Scientist: The target is the DNA-directed RNA polymerase subunit omega from a Planctomycetota bacterium, and its sequence here, possibly one domain of the protein, is MIEALKSDEIVNKVGGRFKLTALIQKRMLELMDGARPLIERDDRMTDLEVVIQEVLQDKLTIDYAASGLAEPE
The starting binder is a nanobody, numbered straight along the chain as shown: QVQLVESGGGLVQVGGSLRLSCVVSGSPLGFKWIGWYRQAPGKRREMVADINEEDIIMYAGSVKGRFTISRDNAKKTSYLQMNNVKPEDTGVYYCRLIALGVYWGQGTQVTVSS

This is the structural model for those sequences.
């Protein structure tokens, strides 16, 4: 389906496939519930494509340092 | 019965700071995410920050580096620390919980003034 999901680029950007899956599931639910897309969306984009672009364009970020969890060093 | 109560909203000067709190009462089963949305007049509700059961944190790019979300597991409370606020941060801030159900708070107004 989406070549970016098979790429190490997005997985590495997010910090792992498990984290990427959790992010995608949560964000897709938000878009389906009517949340504003954080990128410019054309009519042909699926919700999944929107989420992938939100991550790749840094409109969504993951921040472990602010979580109170120690990041592995 | 699960309820979310936001607090800490109000008037804040441009460049200032404000801390929002969201207290979850009741016993939500299957906690997954708690986070913050905001809605400015005439605009759609937008995601601001979210934190999950594993403390994975997400921010909208527009607030990255200025806002910090956290949670206190013992108190079932989420905090949104808003620093260096801008006029565009003005809006109603809603807390939202994803568990077995999806729950929303009533919202708290944040107004950024010069």
């Amino acid at each position: 389906m989406i070549e970016a999901l098979k790429s190490d680029e997005i997985v590495n950007k997010v910090g792992g496939r498990f984290k990427l899956t959790a992010l995608i599931q949560k964000r897709m639910l938000e878009l389906m519930d009517g949340a504003r897309p954080l990128i410019e969306r054309d009519d042909r984009m699926t919700d999944l494509e929107v989420v992938i672009q939100e991550v790749l364009q840094d409109k969504l970020t993951i921040d472990y340092a602010a979580s109170g969890l120690a990041e592995p060093e | 019965q699960v309820q979310l109560v936001e607090s800490g909203g109000g008037l804040v000067q441009v460049g200032g700071s404000l801390r929002l709190s969201c207290v979850v009462s009741g016993s939500p089963l299957g906690f997954k995410w708690i986070g913050w949305y905001r809605q400015a007049p005439g605009k759609r509700r937008e995601m601001v920050a979210d934190i999950n059961e594993e403390d994975i944190i997400m921010y909208a790019g527009s607030v990255k580096g200025r806002f910090t979300i956290s949670r206190d597991n013992a108190k079932k409370t989420s905090y949104l620390q808003m620093n260096n606020v801008k006029p565009e941060d003005t809006g109603v801030y809603y807390c939202r919980l994803i568990a077995l159900g999806v729950y929303w708070g009533q919202g708290t107004q944040v107004t950024v003034s010069s």
Everything we say about structure and binding is computed, not measured, and whether any of these designs really binds is unknown.

Scientist: The first trial makes two changes in CDR2, I57→V plus Y59→L. One trims a greasy side chain slightly, and the other swaps an aromatic ring with a hydroxyl for a smaller, purely greasy group. How does the pair do?

Colleague: It comes out ahead of the start in the prediction, so both changes are carried forward. The starting design has no reliable modelled placement on the target, so there are no old contacts to compare. In the new model, V57 pairs backbone to backbone with the target's D63, its backbone also hydrogen-bonds to S67, and its side chain rests against D63 and A66. L59 pairs through its backbone with T61 and lies against D63. Both residues now help line CDR2 up along the target, but the pair was changed together, so neither can take the credit alone.

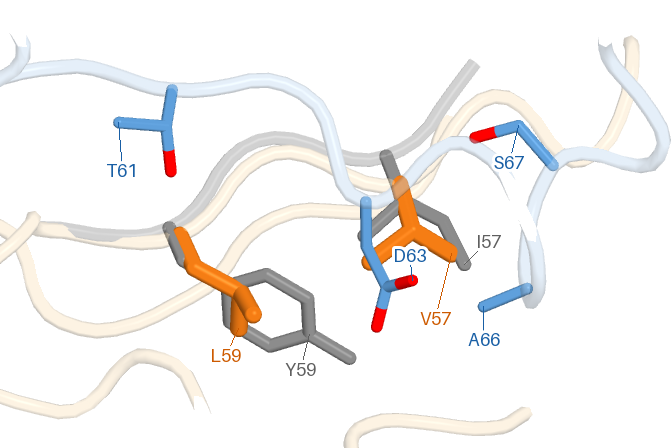
The I57→V plus Y59→L pair, with old side chains in gray, new ones in orange and the target's T61, D63, A66 and S67 in blue. Only one of the repeated predictions is pictured each time, with dashes for its possible hydrogen bonds; the text follows the consensus of the predictions, so the two can differ.

Scientist: The second trial changes D50→M, at the start of CDR2. A negative charge gives way to a long, flexible, uncharged side chain. What happens?

Colleague: The modelled interaction gets much weaker, and the running best stays as it was. D50 forms a salt bridge with the target's K26, which seems to outweigh having the like-charged E30 nearby. With M50, the model no longer finds a dependable placement at all. The likely reason is charge: methionine cannot pair with a lysine as an acid does.

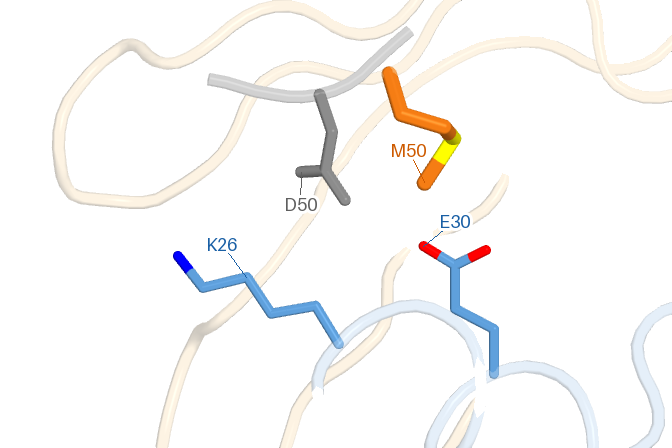
The D50→M change, drawn with the target's K26 and E30.

Scientist: Next is I98→D, in CDR3. This one goes the other way, putting a negative charge where there was a greasy side chain. Could it find a lysine of its own?

Colleague: It doesn't, and the change is expected to hurt. I98 lies against the target's K26 in the running best, whereas D98 has no lasting contact. The whole pose shifts too. D55 gains a backbone pairing with A65 and I56 moves onto I62 and Y64, but I56 leaves L69 and V57 loses its packing on D63 and A66. A plausible reading is that the site favors a greasy side chain here over a charged one. The running best is unchanged.

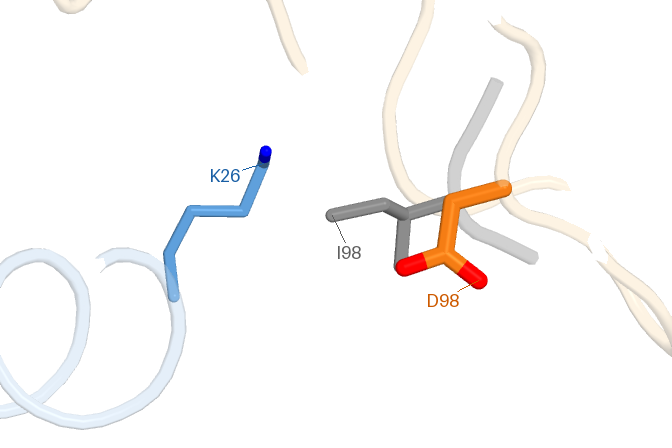
The I98→D change, drawn with the target's K26.

Scientist: The fourth trial is W33→Q, in CDR1. A large aromatic side chain becomes a smaller polar one. Does the interface tolerate it?

Colleague: No, predicted binding is far weaker, and W33 stays. In the running best, W33 covers the target's K26, the same lysine that D50 pairs with. With Q33, the model has no placement worth trusting. Glutamine offers much less surface to lay over the lysine, which probably accounts for at least part of the loss.

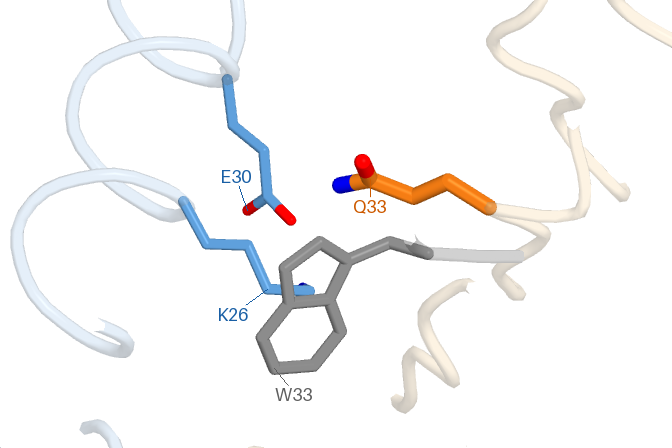
The W33→Q change, drawn with the target's K26 and E30.

Scientist: Now M58→L, back in CDR2. Both side chains are greasy, but leucine is shorter and less flexible. Is that enough to matter?

Colleague: It is, since this change is predicted to strengthen binding, and L58 joins the running best. M58 spreads over the target's L23, K26 and L60. L58 instead sits against L60 and I62, so its partners are now all greasy. Matching greasy with greasy may explain the gain, as the side chain no longer spends contact on a charged lysine.

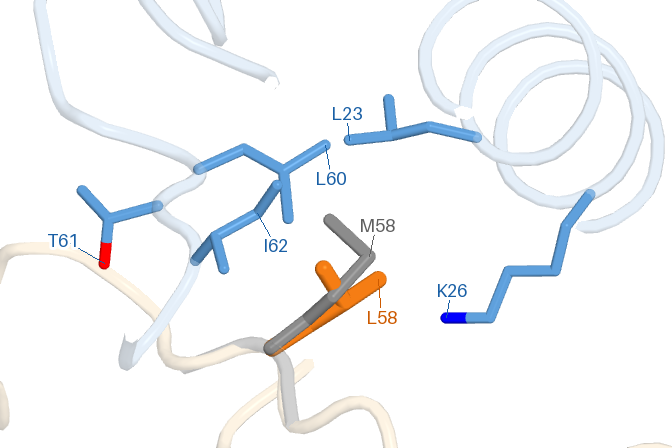
The M58→L change, drawn with the target's L23, K26, L60, T61 and I62.

Scientist: The next trial stays at that position with L58→I. The two side chains have the same atoms, but isoleucine branches right next to the backbone. Do they behave alike?

Colleague: Far from it: I58 falls well behind in the prediction, and L58 is kept. L58 touches the target's L60 and I62, while I58 gives up both and reaches only L23. Since greasiness is nearly the same, the difference probably lies in shape, with the branch pointing the side chain's bulk elsewhere.

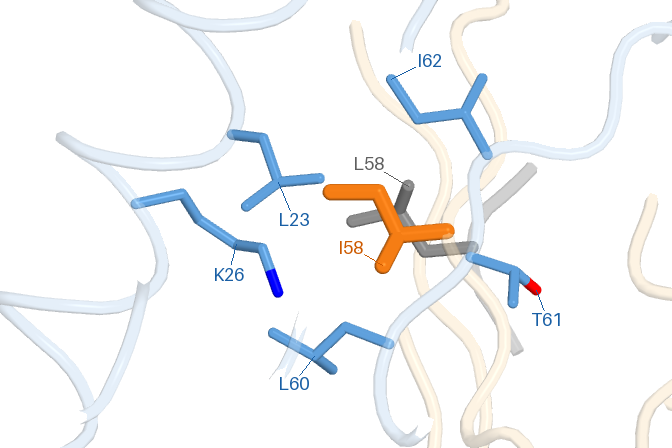
The L58→I change, drawn with the target's L23, L60, I62 and nearby residues.

Scientist: The same swap comes one residue along, L59→I. Does shape matter as much there?

Colleague: It matters, though less. The change is expected to hurt, by a plain rather than a large margin, and L59 remains. I59 keeps every contact L59 had: the backbone hydrogen bonds with the target's T61 and the packing on D63. The differences are in its neighbors. L58 moves off L60 and onto K26, and K64 loses its contact with T61. The branched side chain may be disturbing residues around it rather than failing in its own place.

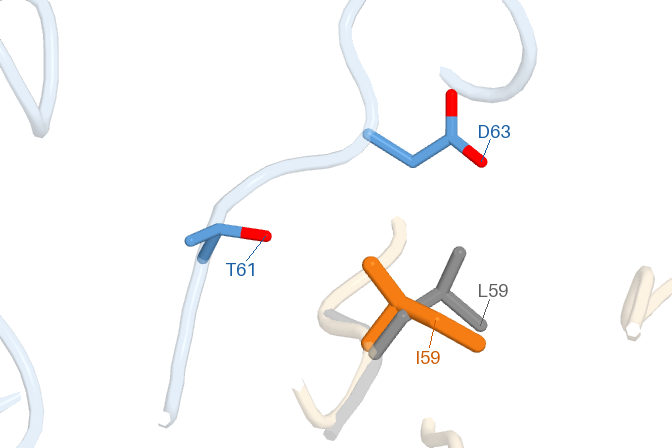
The L59→I change, drawn with the target's T61 and D63.

Scientist: Then comes D55→S, also in CDR2. It removes a negative charge and leaves a small polar side chain. What does the charge contribute?

Colleague: Very little, it seems, because predicted binding is essentially unchanged. Both D55 and S55 only graze the target's A66 and S67, at the edge of the contact area. With so little touching, there is not much for the change to gain or lose. The running best keeps D55.

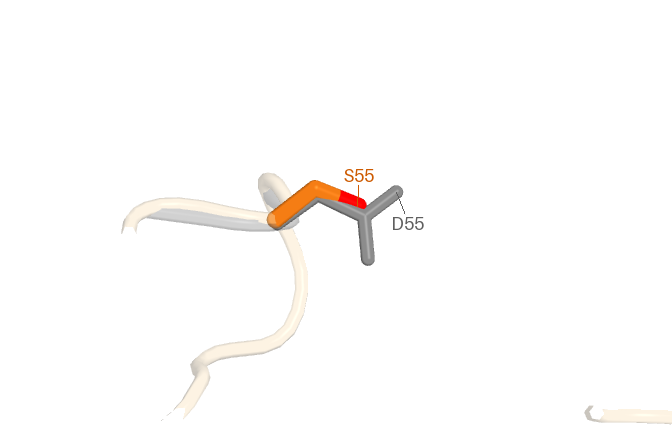
The D55→S change, where no target residue is close enough to be drawn.

Scientist: The next change is its neighbor, I56→Y. A medium-sized greasy side chain becomes a larger aromatic one with a hydroxyl at its tip. How does that play out?

Colleague: The modelled interaction gets much stronger, and Y56 enters the running best. I56 touches only the target's L69. Y56 packs on K19, I62 and L69, and its side chain also hydrogen-bonds to the backbone of V14. Around it, W33 now reaches A22 and the K64 side chain hydrogen-bonds to the backbone of I62. Tyrosine probably suits this spot because it combines a broad ring with a polar tip.

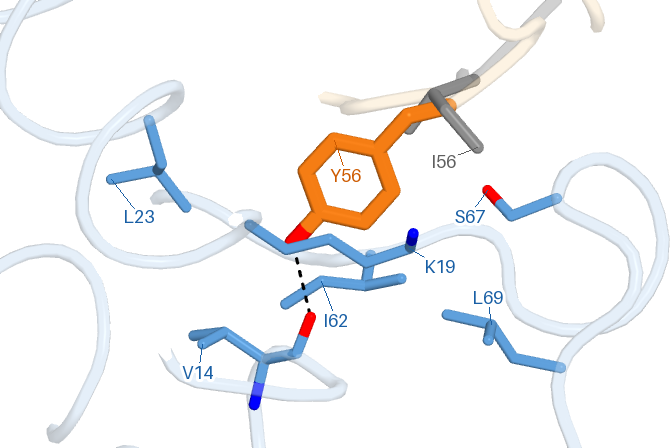
The I56→Y change, drawn with the target's V14, K19, L23, I62, S67 and L69.

Scientist: The tenth trial pairs D50→A in CDR2 with R96→N in CDR3. Both changes remove a charge. Can the design do without them?

Colleague: Not both at once, as the pair is predicted to weaken binding severely. In the running best, D50 bridges to the target's K26 and R96 bridges to E30, two opposite charges each met by a partner. With A50 and N96 the model loses its reliable placement. Losing both charge pairs is a sensible explanation, but this trial cannot say how much R96 matters by itself. The running best is kept.

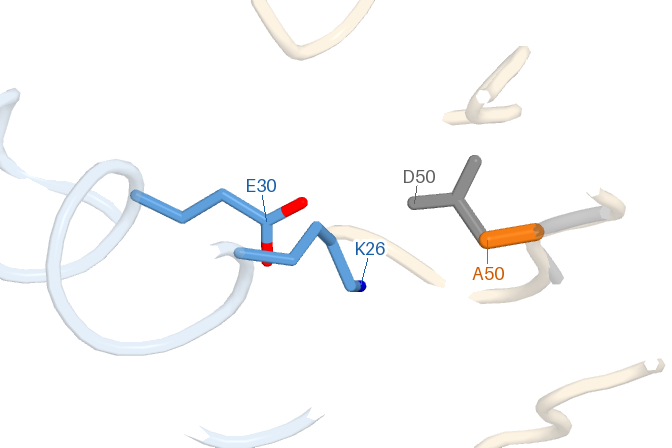
The D50→A plus R96→N pair, laid onto the earlier design's pose, with the target's K26 and E30.

Scientist: Another pair follows, D55→W plus Y56→M. A large aromatic side chain arrives at one position while another leaves the position beside it. Do they balance out?

Colleague: They don't, and this pair lands far behind the running best in the prediction. W55 still only brushes A66 and S67, just as D55 does. M56 packs on the target's K19 and L23 but loses the hydrogen bond to V14 and the contacts with I62 and L69. K64 also drops its hydrogen bond to I62. So the added ring at 55 finds no new partner, though the pair alone can't divide the blame.

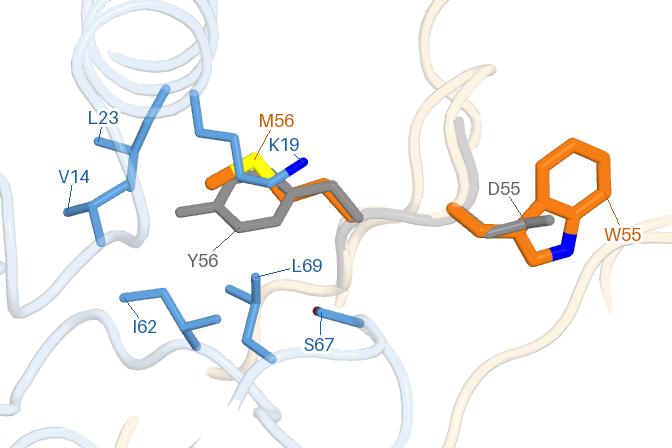
The D55→W plus Y56→M pair, drawn with the target's V14, K19, L23, I62, S67 and L69.

Scientist: The following trial is Y56→M alone, with D55 left in place. Does that separate the two?

Colleague: Partly. Predicted binding is weaker, but the drop is smaller than for the pair. M56 shows the same contacts as before, with K19 and L23 gained or kept and V14, I62 and L69 gone, and K64 again loses I62. Methionine is greasy enough to pack but has no hydroxyl to hydrogen-bond with. The comparison suggests that W55 adds harm of its own, at least beside M56, although its contacts don't show why. Y56 stays.

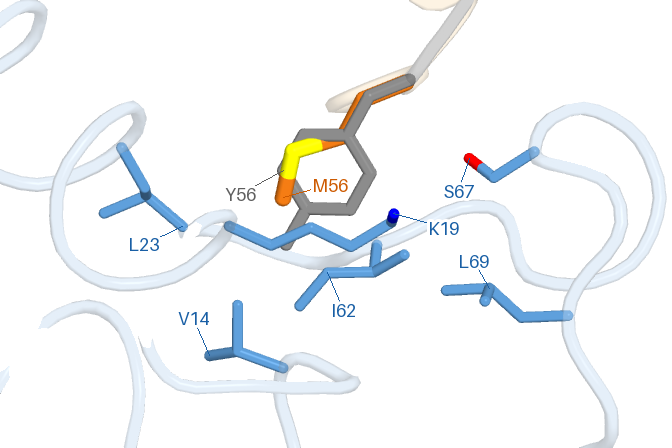
The Y56→M change on its own, drawn with the target's V14, K19, L23, I62, S67 and L69.

Scientist: Next is V57→Y plus L59→M, at the two positions changed in the first trial. Both new side chains are larger or longer. Is there room?

Colleague: Apparently not for the two together: the pair is expected to hurt badly. V57 and L59 hold the backbone hydrogen bonds with D63, S67 and T61, and with Y57 and M59 no trustworthy placement remains. The bulk of Y57 is a reasonable suspect, since V57 sits close against D63 and A66, but the trial doesn't isolate it. The running best is unchanged.

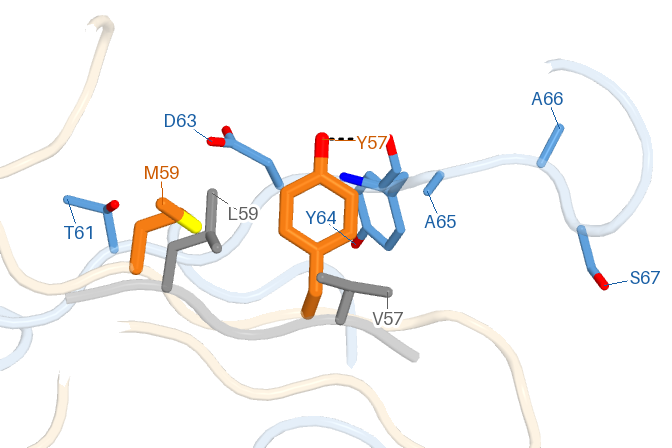
The V57→Y plus L59→M pair, drawn with the target's T61, D63, Y64, A65, A66 and S67.

Scientist: Back to position 55 with D55→H, which puts a ring there that can be polar or charged. Any effect?

Colleague: None to speak of; the prediction puts it level with the running best. H55 skims A66 and S67 as D55 and S55 do. This fits the idea that the position lies at the rim, where a modest polar side chain has little influence. D55 is retained.

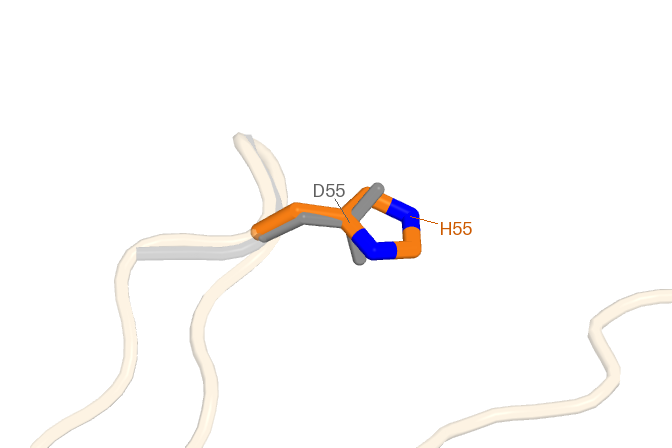
The D55→H change, where no target residue is close enough to be drawn.

Scientist: Then Y56→D. The target has K19 close by, so might an acid do well here?

Colleague: It does find K19, yet the modelled interaction gets far weaker. D56 forms a salt bridge with that lysine but gives up the hydrogen bond to V14 and the packing on I62 and L69. W33 also leaves A22, the V57 backbone loses S67, K64 loses I62, and the binder's K43 ends up near the like-charged R36. One charge pair probably can't replace the broad contact of a ring. Y56 is kept.

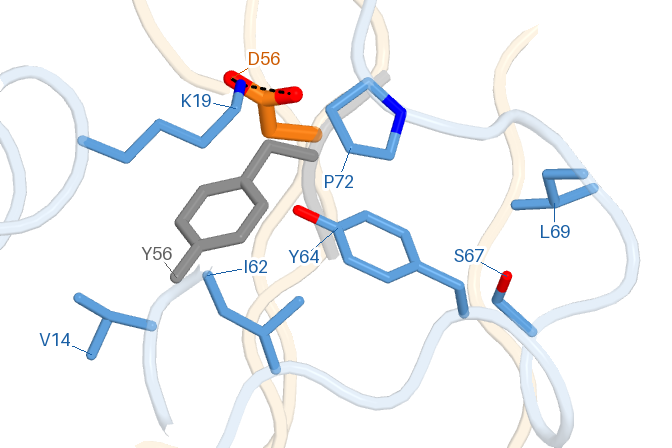
The Y56→D change, drawn with the target's V14, K19, I62, L69 and nearby residues.

Scientist: And Y56→N, which is polar but uncharged?

Colleague: It also comes out far behind. N56 makes no lasting contact with the target, and the same supporting contacts from W33, V57 and K64 disappear, while L58 gains only K26. Asparagine is polar, but it is small and has no ring, so it likely cannot cover the greasy surface that Y56 does. The running best stands.

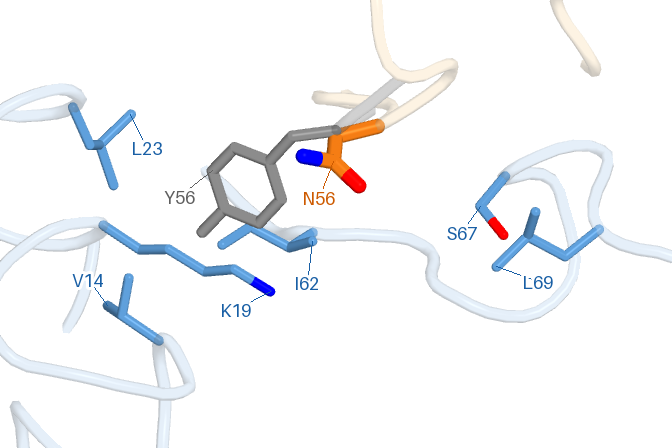
The Y56→N change, drawn with the target's V14, K19, L23, I62, S67 and L69.

Scientist: Now L59→Y, which restores the starting residue at 59 in the improved background. Does it undo anything?

Colleague: No, predicted binding stays about the same. Y59 keeps L59's backbone hydrogen bonds with T61 and its packing on D63. E54 gains a salt bridge with the target's K19, but the contacts don't explain why that brings no benefit. It also hints that the first trial's gain may owe more to V57, though the background has changed since then. L59 is kept.

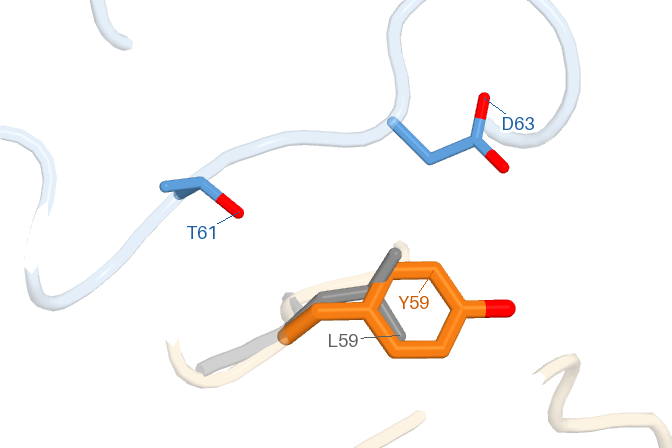
The L59→Y change, drawn with the target's T61 and D63.

Scientist: Next, Y56→W. This keeps an aromatic side chain, even a larger one, but without the hydroxyl. Is the ring enough?

Colleague: Not quite, because the change is predicted to weaken binding, though less than D56 or N56 does. W56 packs widely, on V14, K19, L23 and I62, yet loses the hydrogen bond to V14's backbone and the contact with L69. W33 leaves A22, K64 loses I62, and K43 again sits near R36. Extra ring surface seems not to make up for the lost hydrogen bonds.

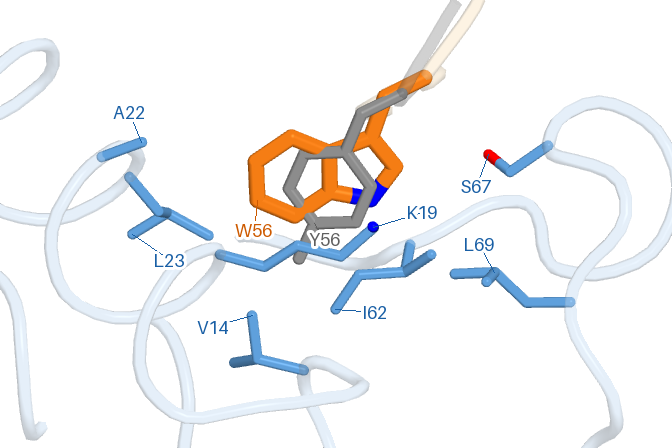
The Y56→W change, drawn with the target's V14, K19, A22, L23, I62, S67 and L69.

Scientist: Which design is the overall best, then?

Colleague: The one that took in Y56, which nothing after it surpasses. It differs from the start by I56→Y, I57→V, M58→L and Y59→L, and its predicted binding is far stronger than the start's. Its sequence is QVQLVESGGGLVQVGGSLRLSCVVSGSPLGFKWIGWYRQAPGKRREMVADINEEDYVLLAGSVKGRFTISRDNAKKTSYLQMNNVKPEDTGVYYCRLIALGVYWGQGTQVTVSS

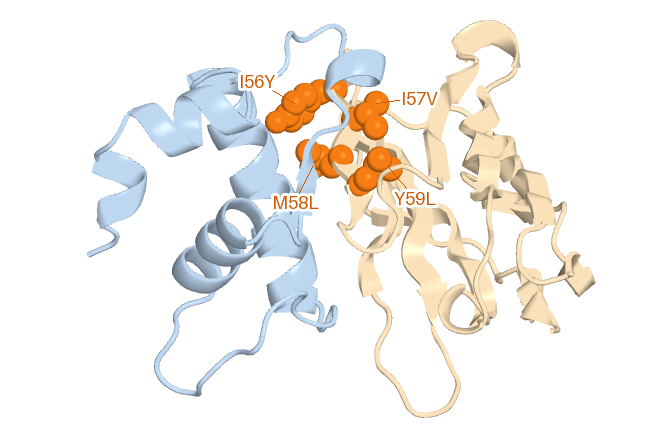
The whole final complex, with the target in pale blue, the binder in pale orange and the side chains that differ from the start as orange spheres.

Scientist: So what does this target want from a binder?

Colleague: The predictions favor a CDR2 that lies along the target's 60 to 69 stretch, with a different need at each position. Position 56 wants tyrosine, both ring and hydroxyl: M and W fall behind, and D and N fall far behind. Position 57 suits a compact greasy residue such as V, and a bulky Y is a risk, though it was only tried alongside M59. Position 58 wants leucine, better than M and far better than the branched I. Position 59 accepts L or Y equally but not I, while M remains unresolved.

Around that strip, the target's K26 and E30 call for matching charges. An acid at 50 looks important, since losing it to M alone is costly. R96 facing E30 makes sense, but it was only removed together with D50. W33 should stay a broad aromatic rather than Q, and position 98 should stay greasy rather than acidic. Position 55 is free to be D, S or H, but W there is best avoided.

The general lesson is to judge a side chain by everything it holds in place. D56 gains a salt bridge and W56 gains surface, yet both are predicted to lose more than they bring.